# Mutating a nanobody against a Micrococcales N-acetyltransferase

The target is an N-acetyltransferase from Micrococcales: MSDPVIEVTDNPAEHRYDITVDGAPAGFSAYRDTTAPRGGGSGSGEGDAPGGGSSDPAQQRILYHTVIDEAFSGQGLASRHTRDAIAASVTEGYRVVPLCPYVKSWVGKHDEFADHVDPVSSAHLALFS

The starting nanobody, numbered sequentially rather than by an antibody scheme: QVQLQESGGGLVQAGGSLRLSCAASGNIPSFTINGWYRQAPGKEREFVAGIVDKFTYYADSVKGRFTISRDNAKNTVYLQMNSLKPEDTAVYYCAAFLFRSPQTYWGQGTQVTVSS

Structure prediction before any mutation:
Amino acid sequence: MSDPVIEVTDNPAEHRYDITVDGAPAGFSAYRDTTAPRGGGSGSGEGDAPGGGSSDPAQQRILYHTVIDEAFSGQGLASRHTRDAIAASVTEGYRVVPLCPYVKSWVGKHDEFADHVDPVSSAHLALFS
Amino acid sequence: QVQLQESGGGLVQAGGSLRLSCAASGNIPSFTINGWYRQAPGKEREFVAGIVDKFTYYADSVKGRFTISRDNAKNTVYLQMNSLKPEDTAVYYCAAFLFRSPQTYWGQGTQVTVSS
Repeated sequence: MSDPVIEVTDNPAEHRYDITVDGAPAGFSAYRDTTAPRGGGSGSGEGDAPGGGSSDPAQQRILYHTVIDEAFSGQGLASRHTRDAIAASVTEGYRVVPLCPYVKSWVGKHDEFADHVDPVSSAHLALFS
Repeated sequence: QVQLQESGGGLVQAGGSLRLSCAASGNIPSFTINGWYRQAPGKEREFVAGIVDKFTYYADSVKGRFTISRDNAKNTVYLQMNSLKPEDTAVYYCAAFLFRSPQTYWGQGTQVTVSS
């Protein structure tokens, strides 16, 4: 008996990561993208010291709502989906903002992506206004 | 389809307290992002406080003085404002972001005036 096929895919038209189990919809993680307010600091004063960092504004992906369909609850899918959604976001060059309570709790328990997670700020909340 | 109604504003002396309420009516989904904003004359509307599930967020200017909370049984969001300062004088608006509509609903605003 083979294990079910679990896939997480980006759905950019709906601004979410979808999770499927053997092709059946099982949930999603909704996101909203923004540019960090004080991104690239390539002001003339800082110059290009050897090994200088990027001057481009950081791109942030806010994960704000996670849904796992009730039919699939209790199978660890929320944790699996959260990890995979973060990994996909990081792979695409985003810093992750964990506004979703489940994602916030998850990153508090797992350090795997700690260097790629930004704290939630008032500016992020203001985007939902 | 969702309506928000603020109450609890008024005139208070500096150092005093007020509690604002935001009652929601209509078809309210289980997931919402709730917030309080304020706008003083001649200034842009600014974020004051937000709540997502049990997590709360505050502007630096109000941390330690204001507390946001939500009573799901009453569909009401509160802003407890303590140690009020004249700089807190503004019209206060509540807001609710609903995932499925993807839009933000606003109340009509309630005036808070802090006299020195």

Every structure and binding effect described here is a computational prediction, not a measurement.

## F99I

Relative to the running best, which is the starting nanobody, F99I is likely very detrimental to binding. The binder's Phe99, in CDR3, rests against the target's Phe28, Ala30, Tyr64 and His65, whereas the mutant cannot be placed reliably on the target. Isoleucine branches close to the backbone and may fit this largely aromatic patch poorly.

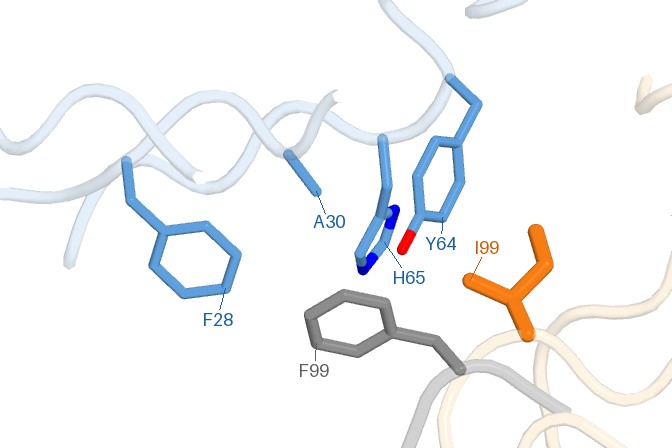
F99I beside target Phe28, Ala30, Tyr64 and His65, with the old side chain gray, the new one orange and target residues blue. The close-ups each come from a single predicted structure, whose polar contacts are dashed; the text counts only contacts that most of the models share.

## F31L

Versus the running best, the F31L mutant is probably a much weaker binder. Phe31 in CDR1 lies against the target's Tyr64 and His65, and with leucine no convincing complex emerges. Leucine is still hydrophobic, so the loss suggests that these target rings prefer a broad aromatic partner.

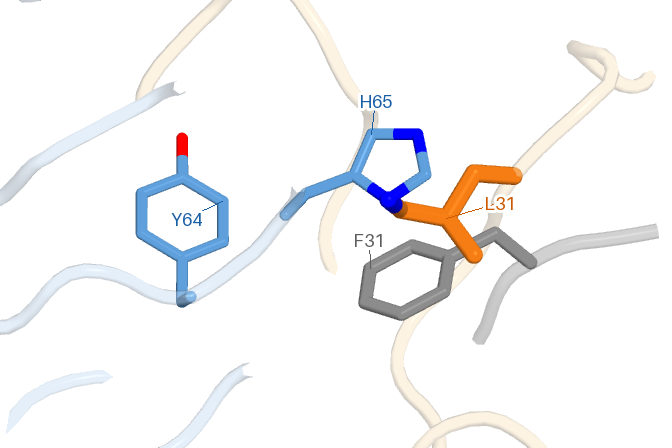
F31L with target Tyr64 and His65.

## D53Y

Our model suggests that D53Y severely hinders recognition of the target. Asp53 in CDR2 touches the target's Pro101, but how the mutant would sit is uncertain. There may be too little room beside this target loop for a tyrosine ring.

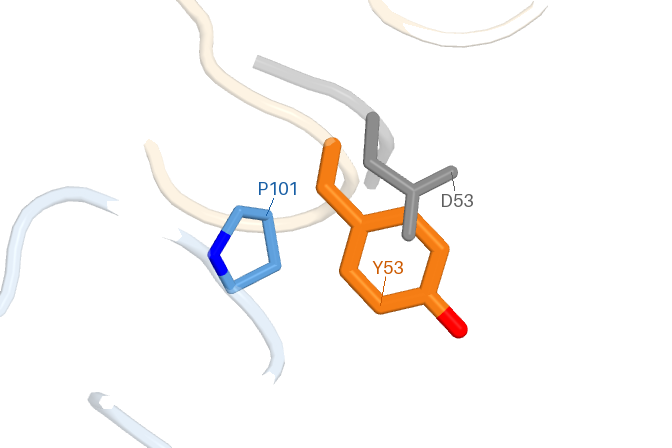
D53Y next to target Pro101.

## Y57W

Predicted affinity after Y57W stands far below that of the running best. Tyr57 in CDR2 meets a hydrophobic cluster of target residues, Leu99, Val120 and Leu125. The mutant has no dependable binding mode, perhaps because the larger indole cannot fit where the tyrosine does.

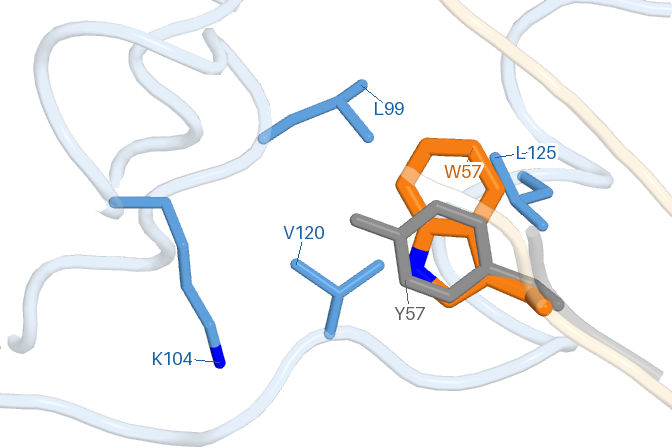
Y57W among target Leu99, Lys104, Val120 and Leu125.

## T104A

On this prediction, I'd call T104A a heavy loser for binding. Thr104 in CDR3 hydrogen-bonds to the backbone of the target's Phe128 and touches the neighbouring Ser129. Alanine lacks threonine's hydroxyl, and losing a polar anchor could explain why the mutant finds no well-defined position.

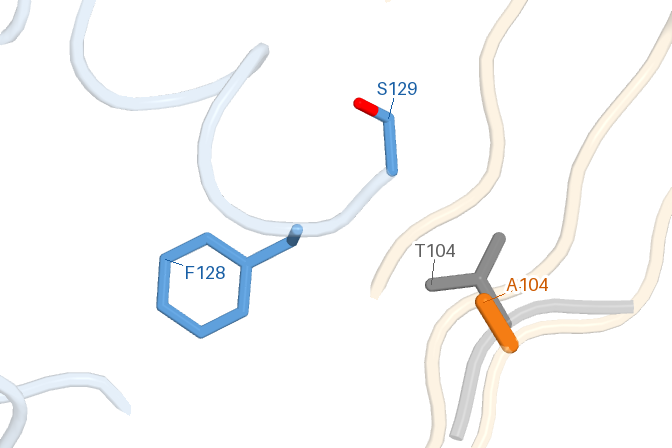
T104A laid onto the earlier design's pose, with target Phe128 and Ser129.

## F31K

F31K is likely, relative to the running best, highly detrimental to binding. It replaces the CDR1 ring that meets the target's Tyr64 and His65 with a flexible, charged chain, and the modelled complex becomes unreliable. Together with F31L, this points to a need for an aromatic side chain.

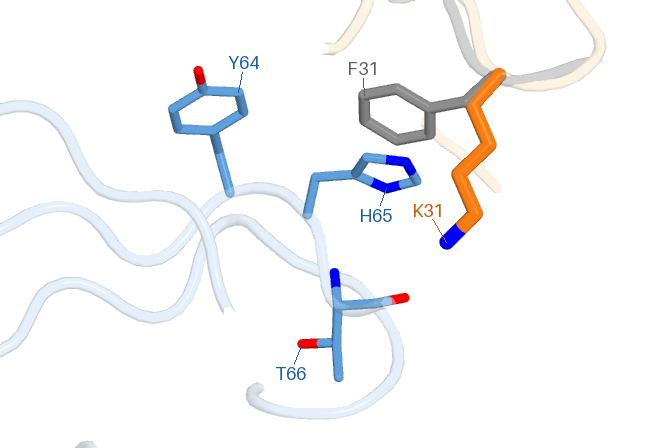
F31K overlaid on the earlier design's pose, near target Tyr64, His65 and Thr66.

## Y57T

The Y57T mutant is predicted to be a far weaker binder than the running best. Threonine keeps a hydroxyl but probably cannot span the target's Leu99, Val120 and Leu125 as the binder's Tyr57 does. No trustworthy arrangement emerges to confirm this.

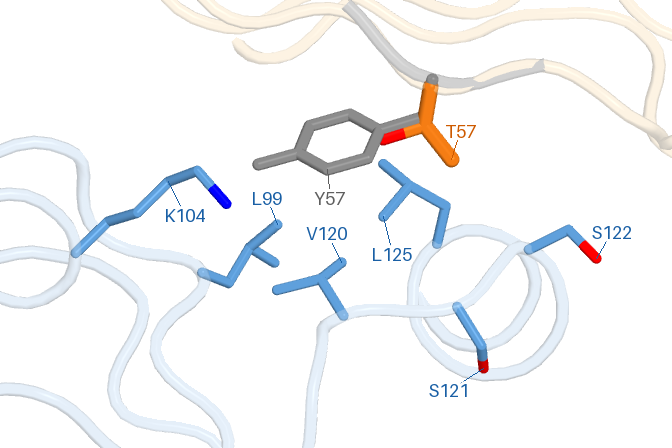
Y57T laid onto the earlier design's pose, with target residues including Leu99, Val120 and Leu125.

## I33Y

Our model suggests that I33Y greatly impairs recognition. Ile33 in CDR1 makes hydrophobic contact with the target's Phe128, while the mutant's placement is unresolved. A longer side chain with a polar tip may crowd this spot. The starting nanobody remains the running best.

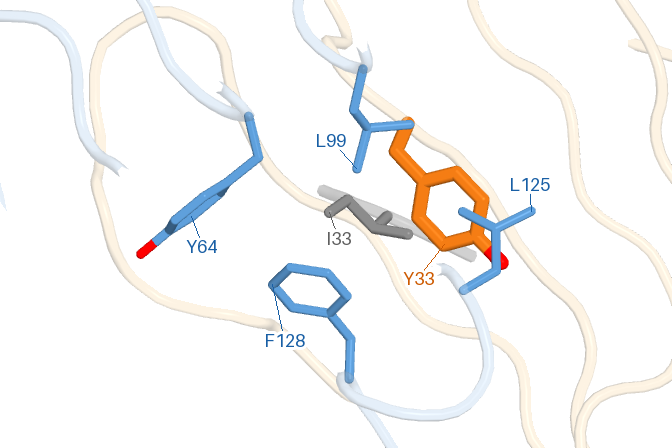
I33Y amid target Tyr64, Leu99, Leu125 and Phe128.

## P102R

Computed affinity after P102R stands above that of the running best. Pro102 in CDR3 has no lasting contact with the target, whereas arginine hydrogen-bonds to the backbone of target Glu14 and to target Tyr64. Its long reach and hydrogen-bond donors plausibly account for the gain, though removing proline may also relax the loop.

Elsewhere, the binder's framework Tyr37 loses its hydrogen bond to the backbone of target Leu125 and its contact with target Ala126, and the binder's Val52 parts from target Leu99. P102R is carried forward.

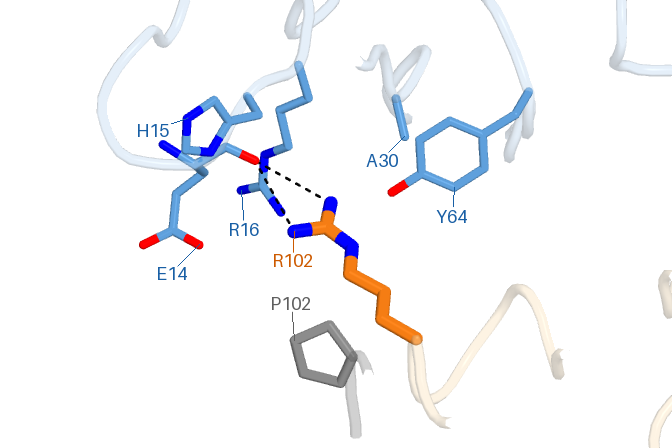
P102R with target Glu14, His15, Arg16, Ala30 and Tyr64.

## V52L

I'd call V52L a predicted loser for binding. In the running best, Val52 in CDR2 touches only the target's Pro101. Leucine also reaches target Leu99, and the binder's Tyr57 gains a hydrogen bond to target Lys104. These added contacts do not explain the decline, and valine stays.

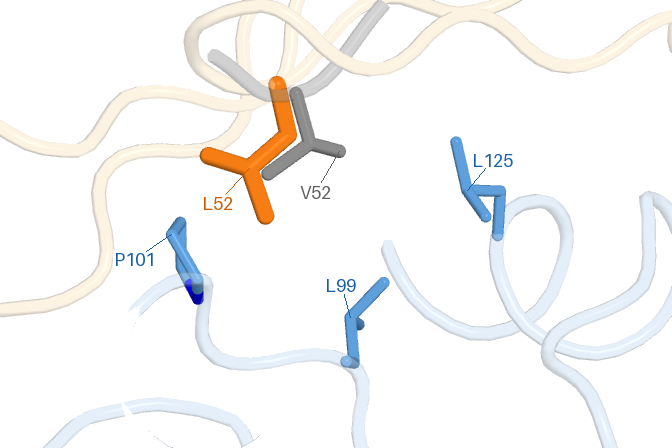
V52L beside target Leu99, Pro101 and Leu125.

## F97A

Relative to the running best, F97A is expected to be very harmful to binding. Phe97 in CDR3 contacts the target's Tyr64 and Phe128. Cutting it back to a methyl group probably leaves a gap beside those rings, and the mutant yields no credible complex.

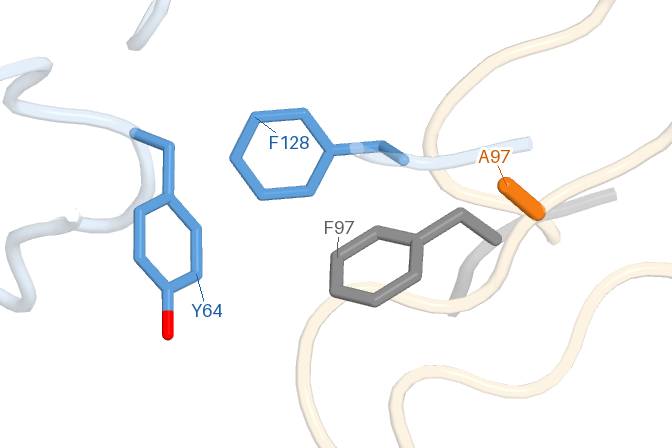
F97A with target Tyr64 and Phe128.

## F99L

Versus the running best, the F99L mutant is predicted to bind about equally well. With Arg102 present, the binder's Phe99 touches the target's Tyr64 and His65, and leucine keeps both contacts, so a ring seems dispensable here. The contrast with isoleucine may reflect where the chain branches, although F99I is modelled without P102R. F99L is not kept.

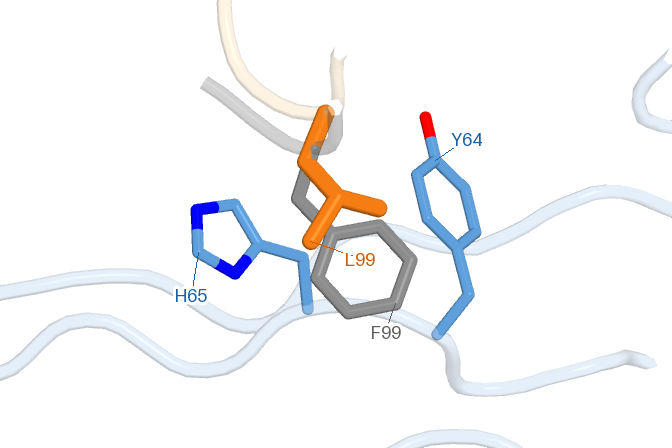
F99L against target Tyr64 and His65.

## F99M

Our model suggests that F99M enhances recognition of the target. Methionine meets the same target residues as phenylalanine, Tyr64 and His65, while the binder's Thr104 gains a hydrogen bond to the backbone of target Ser129. A flexible, unbranched chain may let CDR3 settle more comfortably. The running best is now F99M/P102R.

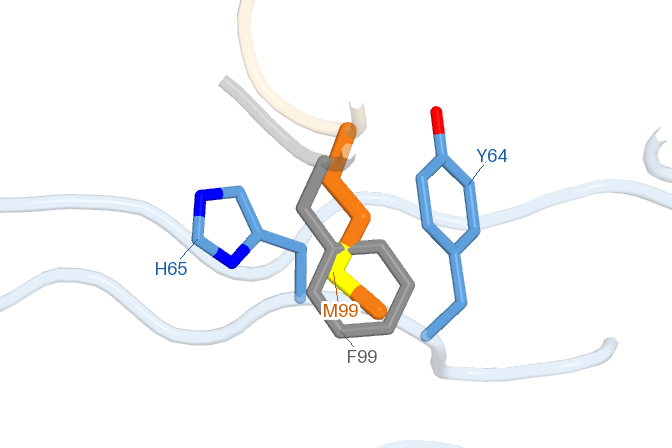
F99M alongside target Tyr64 and His65.

## F97T

Modelled affinity after F97T falls far below that of the running best. Threonine is small and polar, an unlikely substitute for the CDR3 ring that meets the target's Tyr64 and Phe128. As with alanine, the binding geometry becomes uncertain, which suggests that this position needs a large nonpolar surface.

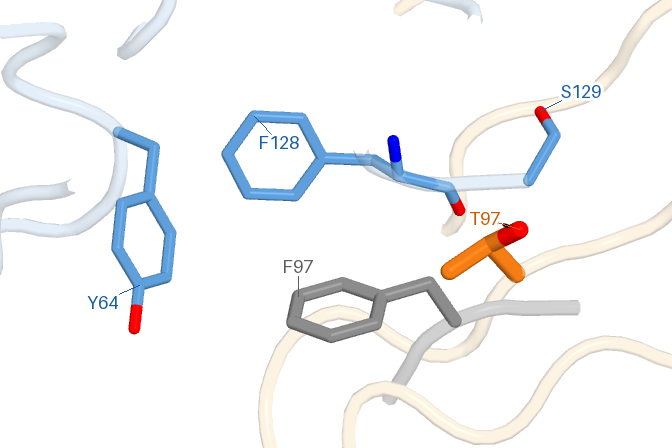
F97T near target Tyr64, Phe128 and Ser129.

## Y57G

Going by the prediction, I'd call Y57G a major loser for binding. The binder's Tyr57 now leans on the target's Val120 and Leu125. Glycine removes the side chain and may loosen the backbone, and the mutant cannot be positioned with any certainty. Since tryptophan and threonine also fare badly, tyrosine's size and shape appear to matter.

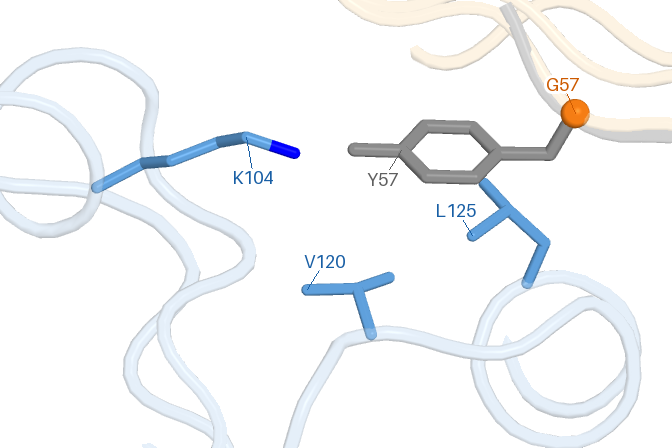
Y57G overlaid on the earlier design's pose, with target Lys104, Val120 and Leu125.

## M99H

M99H is likely, relative to the running best, beneficial for binding. Like methionine, histidine at this CDR3 position contacts the target's Tyr64 and His65, but it also reaches target Phe28 and hydrogen-bonds to Tyr64. A compact polar ring plausibly suits a patch that is both aromatic and able to form hydrogen bonds.

The binder's Tyr37 recovers its hydrogen bond to the backbone of target Leu125, and binder Val52 and Tyr57 again touch target Leu99. In exchange, binder Phe47 loses contact with target Ala126, and binder Arg102 gives up its bond to Tyr64. The mutation is kept.

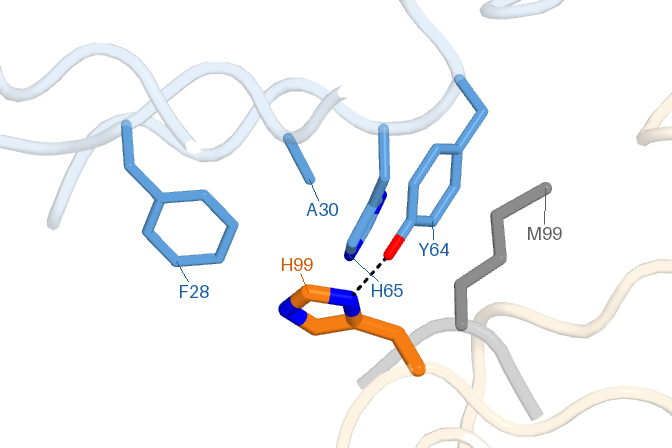
M99H with target Phe28, Ala30, Tyr64 and His65.

## F99H/P102R and what the target wants

The best design overall carries F99H/P102R and is predicted to bind far better than the starting nanobody.

Its sequence is: QVQLQESGGGLVQAGGSLRLSCAASGNIPSFTINGWYRQAPGKEREFVAGIVDKFTYYADSVKGRFTISRDNAKNTVYLQMNSLKPEDTAVYYCAAFLHRSRQTYWGQGTQVTVSS

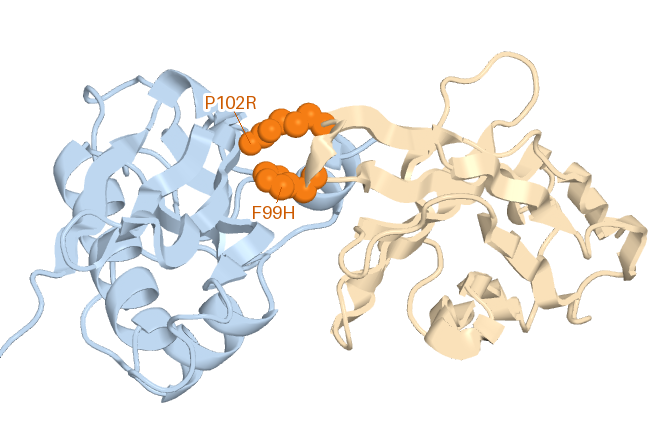
The whole final complex, with the target pale blue, the binder pale orange and side chains that differ from the start as orange spheres.

The predictions favor aromatic and hydrophobic cover for the target's Tyr64, His65 and Phe128, supplied by the binder's Phe31, Ile33 and Phe97. At binder position 99 they favor histidine, which combines ring contact with a hydrogen bond, ahead of methionine and then phenylalanine or leucine. At binder position 102 they prefer arginine, long enough to reach the backbone of target Glu14, to proline.

They also favor keeping CDR2's Val52, Asp53 and Tyr57 against the surface around target Leu99, Pro101 and Val120, and the binder's Thr104 bonded to the backbone of target Phe128. The binder's Phe55 and framework Tyr37, Phe47 and Trp106 also line the modelled interface, but their preferences are untested.

In the binder, the predictions argue against removing the rings at 31, 57 and 97, adding bulk at 33, 52, 53 or 57, and dropping the hydroxyl at 104. They also disfavor isoleucine at 99, at least in the starting nanobody.